# Designing a nanobody against a Brevibacterium acetyltransferase

A tryptophan, the largest of the amino acids, sits in a loop of this GNAT family acetyltransferase from Brevibacterium, at the site where a 118-residue nanobody is modelled to bind. Every structure and outcome here is computed: the effects on binding are predictions from evaluating modelled interfaces, with nothing measured.

Target sequence: MTPELRITDLIPSLQQLVDLYDSVGWLAYTRDPEALAASVAGSQWLRSAWCGESLIGLIRILTDGHTIAYLQDILVHPEEQRTGVGKALMAEAADAFSHVRQFVLITDDEERQQSFYRACGFSTAAENNIHAFVKSQ

Starting nanobody: QVKLEESGGGLVQAGGSLRLSCAASGSISSLNDMGWFRQAPGKEREFVADIRLSSGSTYYADSVKGRFTIYRDNYKNTVYLQMNSLKPEDTAVYYCNAAPKVPGPDYWGQGTQVTVSS

In silico complex, binder last:
């Protein structure tokens, strides 16, 4: 029997989080596992994607539940990329936050990332006559 | 896109020194951190050191503290690892690493071999 995709609001274990973040090469997050766990615990909205007992994806959003949803992390295990898991996770968020005034994220200038977000219905701040300001920390 | 290019690896006697360089090119303003990892044969890749590009703050793995120093030039696009008091245990492929400002995978160089003979 082939395990089917299951999306839940279960918070993965620290080891499951570290394994997922490492698998996609987000080492700034896994260098400090305690900060990663605290970041997940401090997020108001999260969905995890599973194949059997294996964590294969995560979407993590900071939100007040009413006016803004900030997409901080969306990641899919490399072996499950291009199988629709990322879009399924984003669909959960889009449904949950159809009412907010601002549904926003920041990403790099990589074409693959931009193509994914455009396919999910996002457009850039510039296309909306909006400016985003970033402070180097 | 960011490209990382290491140099400075080689063969050195125990107790000796080497300096590794990593030159970054491309969208380098998109980076938070640059640093070094290493991987010995049969072992997992491990953190060595990094530097926060905005502040210059440095961080080191316990195994290299006091022996290795990470620093950058005034141009912010080249990072160095000064390795002193080298031990055979430091033998590894050393990889330059850069962490982006935004959520996403780190960037990696091709690696440079460091071999410390007894």
């Amino acid at each position: 029997m082939t395990p089917e995709l299951r999306i839940t609001d279960l918070i993965p274990s620290l080891q499951q989080l570290v394994d997922l973040y490492d698998s996609v090469g987000w080492l700034a997050y896994t260098r400090d596992p305690e900060a990663l766990a605290a970041s997940v615990a401090g997020s108001q909205w999260l969905r995890s994607a599973w194949c059997g007992e294996s964590l294969i994806g995560l979407i993590r959003i900071l939100t007040d539940g009413h006016t803004i949803a900030y997409l901080q992390d969306i990641l899919v295990h490399p072996e499950e990329q291009r199988t629709g898991v990322g879009k399924a996770l984003m669909a959960e968020a889009a449904d949950a936050f159809s009412h907010v005034r601002q549904f926003v994220l920041i990403t790099d200038d990589e074409e693959r990332q931009q193509s994914f977000y455009r396919a999910c219905g996002f457009s850039t701040a510039a296309e909306n006559n909006i400016h985003a300001f970033v402070k180097s920390q | 896109q960011v490209k990382l290019e290491e140099s400075g690896g080689g063969l050195v006697q125990a107790g000796g020194s080497l300096r590794l360089s990593c030159a970054a090119s491309g969208s380098i303003s998109s980076l938070n951190d640059m640093g070094w990892f290493r991987q010995a044969p049969g072992k997992e890749r491990e953190f060595v050191a990094d530097i926060r590009l905005s502040s210059g703050s440095t961080y080191y793995a316990d195994s290299v503290k006091g022996r290795f120093t990470i620093y950058r030039d005034n141009y912010k696009n080249t990072v160095y690892l000064q390795m002193n008091s080298l031990k055979p245990e430091d033998t590894a492929v050393y990889y330059c690493n850069a962490a982006p400002k935004v959520p996403g995978p780190d960037y990696w160089g091709q690696g440079t071999q460091v071999t410390v003979s007894s």

Numbering runs sequentially along each chain and follows no antibody scheme. The target's tryptophan is W26, with G25 beside it and the helical residues L27, A28 and R31 just beyond. The nanobody's CDR3 lies across this stretch and reaches a second target loop around T107. Each design is built on the running best and compared with it.

## P103G

P103G, in CDR3, is expected to hurt. The proline rests against the target's W26 and Q72, whereas the glycine design has no reliable placement on the target. Glycine removes the ring and frees the backbone, so both packing and loop stiffness probably suffer.

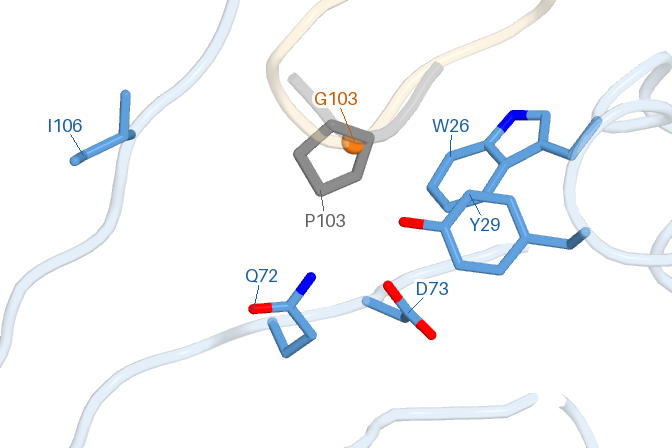
P103G near target W26, Q72 and I106, with the old side chain gray, the new one orange and target residues blue. Each close-up shows one of several predicted models, with close polar atoms joined by dashes; the text follows the consensus of the predictions, so the two can differ.

## S54T

S54T, in CDR2, is expected to make little difference. Serine hydrogen-bonds to the backbone of the target's Q137. Threonine keeps that bond and adds packing against S136 and Q137, while the nanobody's Q1 stops packing against target E110. The extra methyl seems tolerated, but the starting design remains the running best.

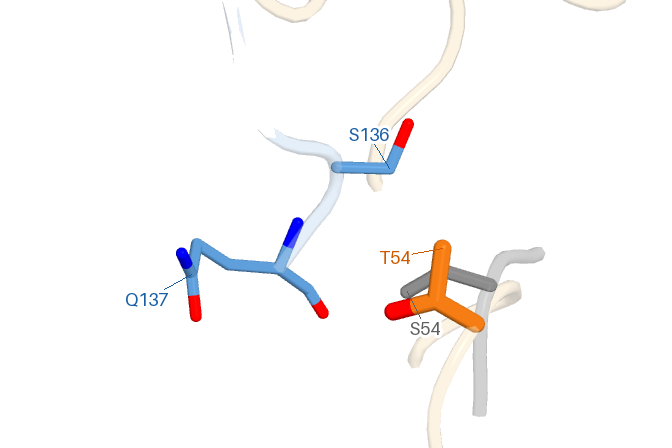
S54T beside target S136 and Q137.

## A99E

The CDR3 substitution A99E is expected to hurt. Alanine only grazes the target's A28, and with glutamate the model cannot settle on a complex. A longer, charged side chain may have too little room beside this helix.

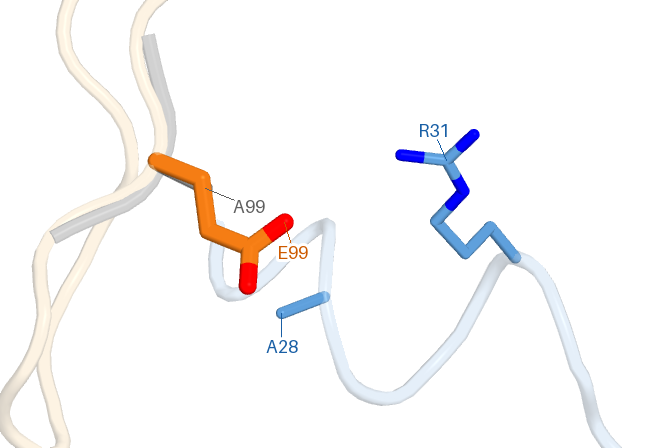
A99E with target A28 and R31.

## D106P

Placing proline in CDR3 with D106P is expected to hurt. The aspartate lies against target L27 and makes a backbone-to-backbone hydrogen bond with G25. The variant's position is uncertain. Proline lacks an amide hydrogen and restricts the chain, either of which could disrupt that pairing.

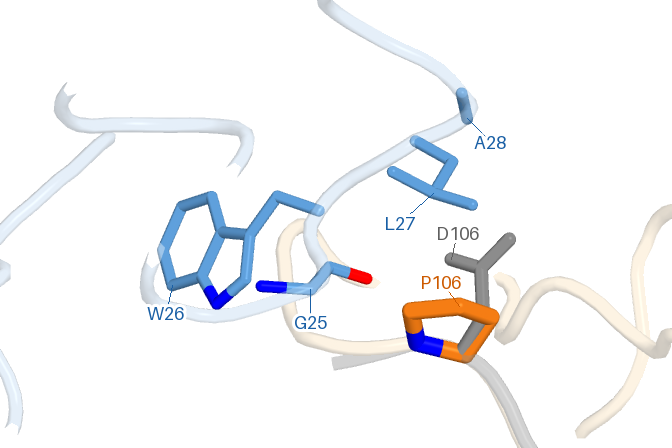
D106P, laid onto the earlier design's pose, with target G25, W26, L27 and A28.

## V102I

V102I is expected to hurt, although it adds just one carbon. This CDR3 valine nestles against the target's I106, T107 and D108, and isoleucine yields no dependable binding mode. The space there may already be full.

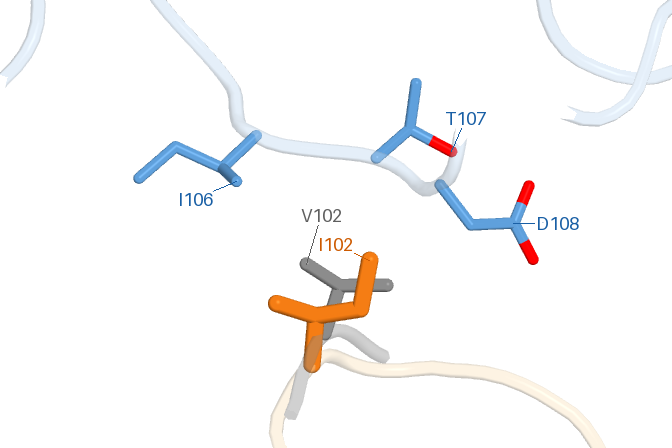
V102I against target I106, T107 and D108.

## G104L

G104L, also in CDR3, is expected to hurt. Glycine makes only glancing contact with the target's W26, and the leucine design docks without confidence. The loop may need glycine's unusual backbone freedom, or simply lack space for a side chain.

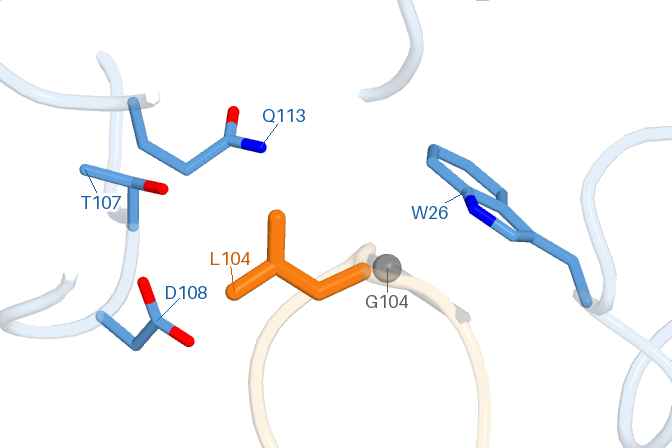
G104L among target W26, T107, D108 and Q113.

## S27F and S54D

Together, S27F in CDR1 and S54D in CDR2 are expected to hurt. The nanobody's S27 brushes target D109, and its S54 bonds to the backbone of Q137. No convincing complex emerges with the pair. Either the added bulk or the new charge could be responsible.

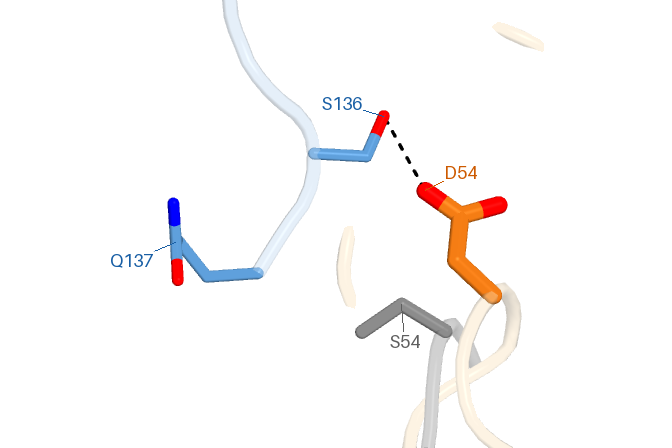
S54D beside target S136 and Q137.

## G104K

G104K is expected to hurt. The glycine's light touch on target W26 gives way to an unresolved arrangement, despite nearby acidic target residues that might welcome lysine. With leucine faring similarly, the likely problem is having a large side chain here at all.

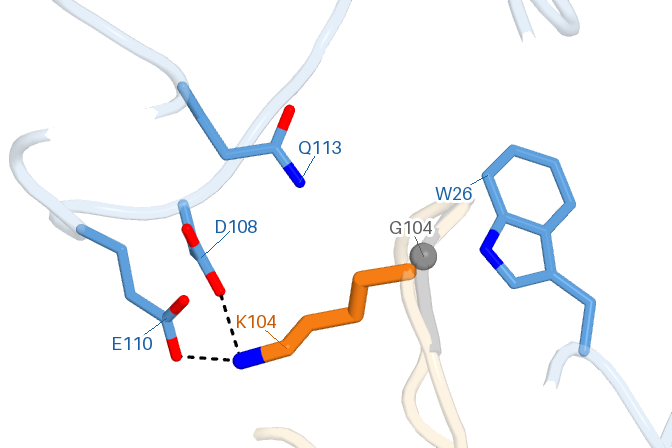
G104K with target W26, D108, E110 and Q113.

## P103D

Introducing a charge with P103D is expected to hurt. Proline's contacts with target W26 and Q72 have no trustworthy counterpart in the variant. Aspartate is costly to shield from water and, like glycine, probably cannot hold the loop as proline does.

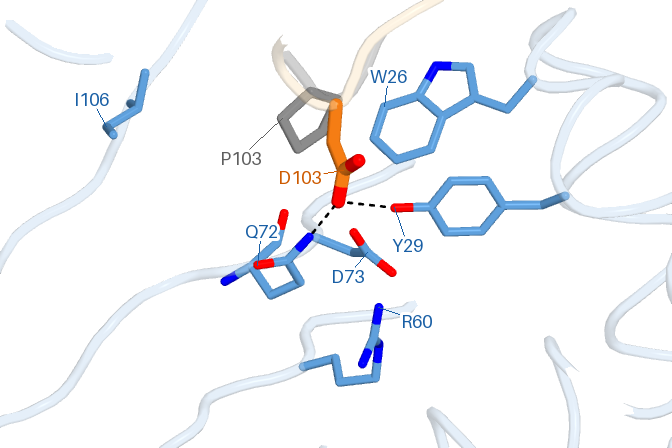
P103D near target W26, R60, Q72 and D73.

## P105W

P105W is expected to hurt. This other CDR3 proline sits against the target's G25 and W26, but the tryptophan design finds no clear seat. A compact ring plausibly fits this surface better than a broad aromatic one.

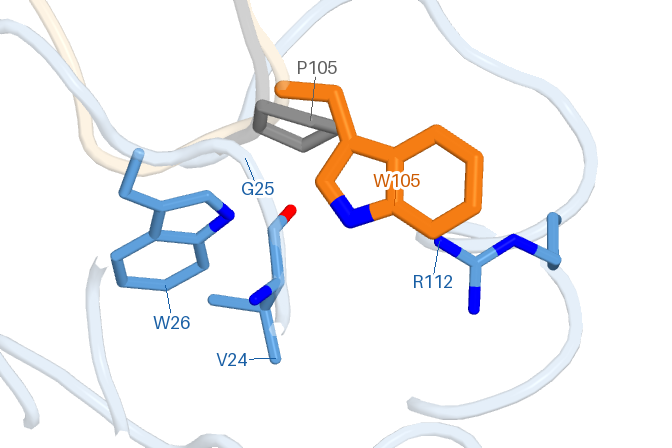
P105W with target V24, G25, W26 and R112.

## D33N and G104K

Combining D33N in CDR1 with G104K is expected to hurt. D33 has no consistent target contact at this stage, G104 skims target W26, and the variant cannot be placed with confidence. Since G104K is unfavorable alone, this says little about D33N beyond its offering no rescue.

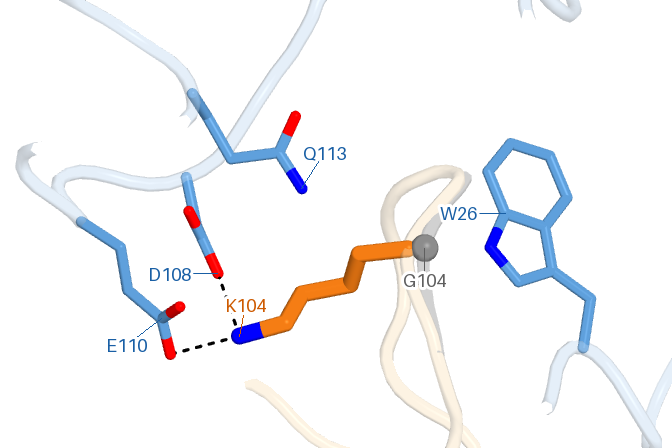
G104K near target W26, D108, E110 and Q113.

## P103I

The hydrophobic substitution P103I is expected to hurt. Where proline packs against target W26 and Q72, isoleucine leaves the interface ill-defined. Nonpolar character alone appears insufficient.

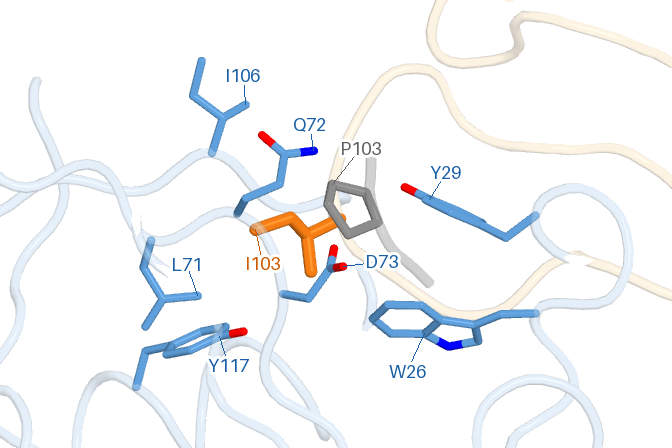
P103I surrounded by target residues including W26, Y29, Q72 and I106.

## P103W

P103W is expected to hurt as well. Tryptophan might in principle stack on the target's W26, but no credible interface replaces proline's contacts with W26 and Q72. Tiny, charged, branched and aromatic replacements all fall short, suggesting that proline's shape and backbone constraint are what matter.

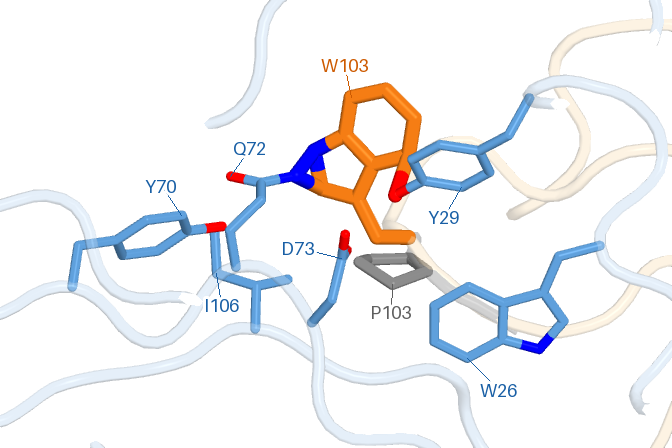
P103W with target W26, Y29, Y70 and Q72.

## V102A and D106M

The CDR3 pair V102A and D106M is expected to help, and becomes the running best. Alanine retains valine's contacts with target I106, T107 and D108. Methionine preserves the backbone bond to G25 and the packing on L27, and extends to A28. Elsewhere, the nanobody's P103 gains contact with target I106 and its Y107 hydrogen-bonds to target D108, while its Q1 no longer packs against E110.

A flexible, nonpolar side chain plausibly suits L27 and A28 better than a carboxylate, and alanine may ease crowding. Neither substitution is tested alone, so the credit stays with the pair.

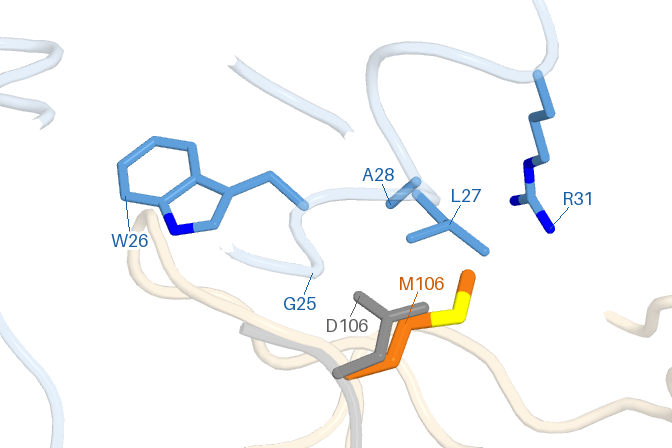
D106M with target G25, W26, L27, A28 and R31.

## S27I and Y107P

S27I in CDR1 plus Y107P in CDR3 is expected to hurt badly. In the running best, S27 lightly touches target D109 and Y107 hydrogen-bonds to target D108. The variant has no well-supported orientation. Proline removes the tyrosine hydroxyl and could distort the backbone next to M106, though isoleucine may contribute too.

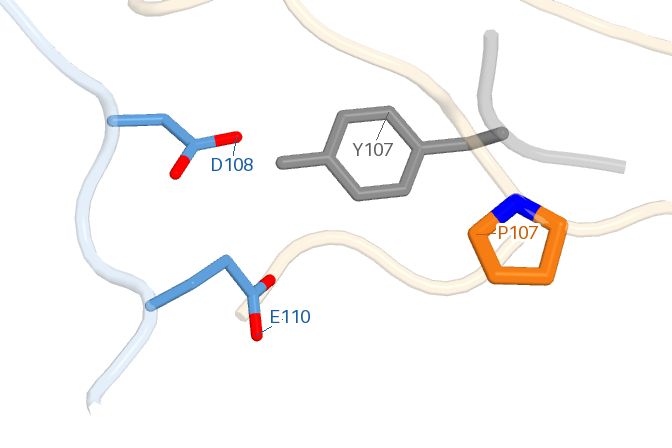
Y107P, laid onto the earlier design's pose, with target D108 and E110.

## R52K

R52K, in CDR2, is expected to help and is carried forward. Arginine packs against the target's Q137 and hydrogen-bonds to its backbone, while lysine hardly reaches it. Other hydrogen bonds also disappear, from the nanobody's Q1 to target E110, S54 to Q137, and Y107 to D108. These losses do not explain the predicted gain.

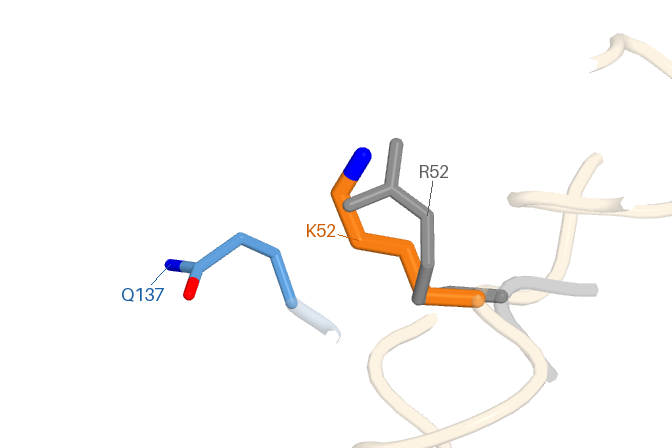
R52K beside target Q137.

## D50F

The CDR2 substitution D50F is expected to help greatly, making this design the running best. Aspartate forms a salt bridge with the target's R31, and phenylalanine packs against that same residue. An aromatic face can suit arginine's flat, charged head and aliphatic stem without the cost of stripping water from a carboxylate. That may explain the gain, especially with the nanobody's F47 already alongside R31.

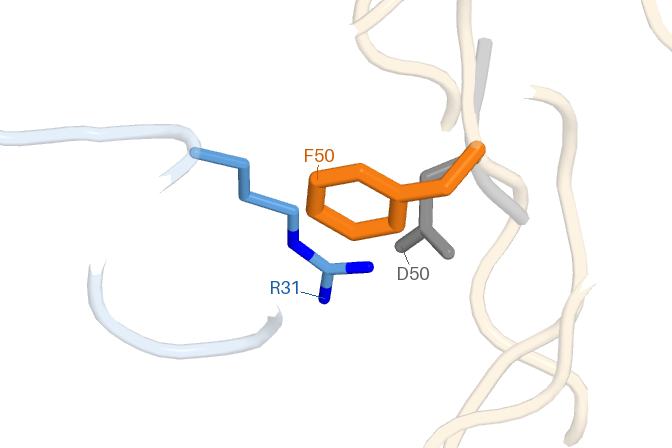
D50F against target R31.

## P105F

P105F is expected to hurt and is not kept. Proline contacts target G25 and W26. Phenylalanine keeps G25 and reaches E110, but loses W26. As with tryptophan here, a large ring seems a poor replacement for proline's close fit.

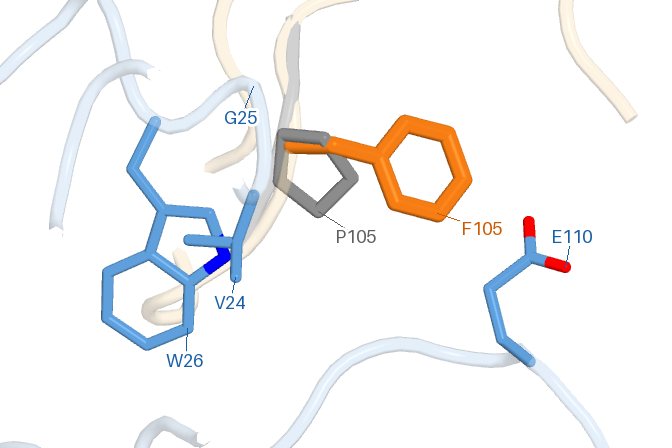
P105F with target V24, G25, W26 and E110.

## The resulting nanobody

The best design overall carries D50F, R52K, V102A and D106M. It is predicted to bind far better than the starting nanobody, with a confidently modelled interface.

Final sequence: QVKLEESGGGLVQAGGSLRLSCAASGSISSLNDMGWFRQAPGKEREFVAFIKLSSGSTYYADSVKGRFTIYRDNYKNTVYLQMNSLKPEDTAVYYCNAAPKAPGPMYWGQGTQVTVSS

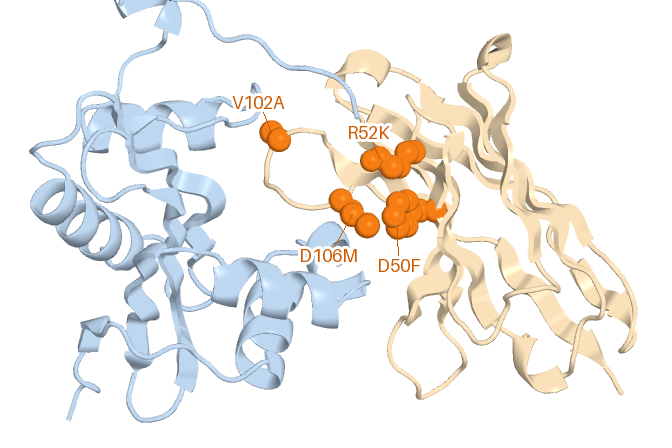
The whole final complex, with the target pale blue, the nanobody pale orange and side chains that differ from the start as orange spheres.

## What this target wants from a binder

The predictions favor aromatic company for the target's R31. In the final model, the nanobody's F37, F47 and F50 pack against it along with M106, while D33 supplies a salt bridge. Target L27 likewise takes nonpolar partners in F37, M106 and W108.

Around target G25 and W26, they favor a compact CDR3 with P103, G104 and P105 intact. Nanobody position 106 should keep its backbone bond to G25, and methionine there, paired with alanine at 102 against target T107 and D108, is the preferred combination among those tried.

Near the end of the target chain, the nanobody's K101 hydrogen-bonds to S136 and its S54 packs there. Threonine is tolerated at 54, and lysine is preferred to arginine at 52, so more hydrogen bonds need not mean better predicted binding.

The predictions argue against extra bulk at nanobody positions 102, 104 and 105, glutamate at 99, replacing P103, and proline at 106. Proline at 107 and bulky residues at 27 are also suspect, though each is seen only alongside another substitution.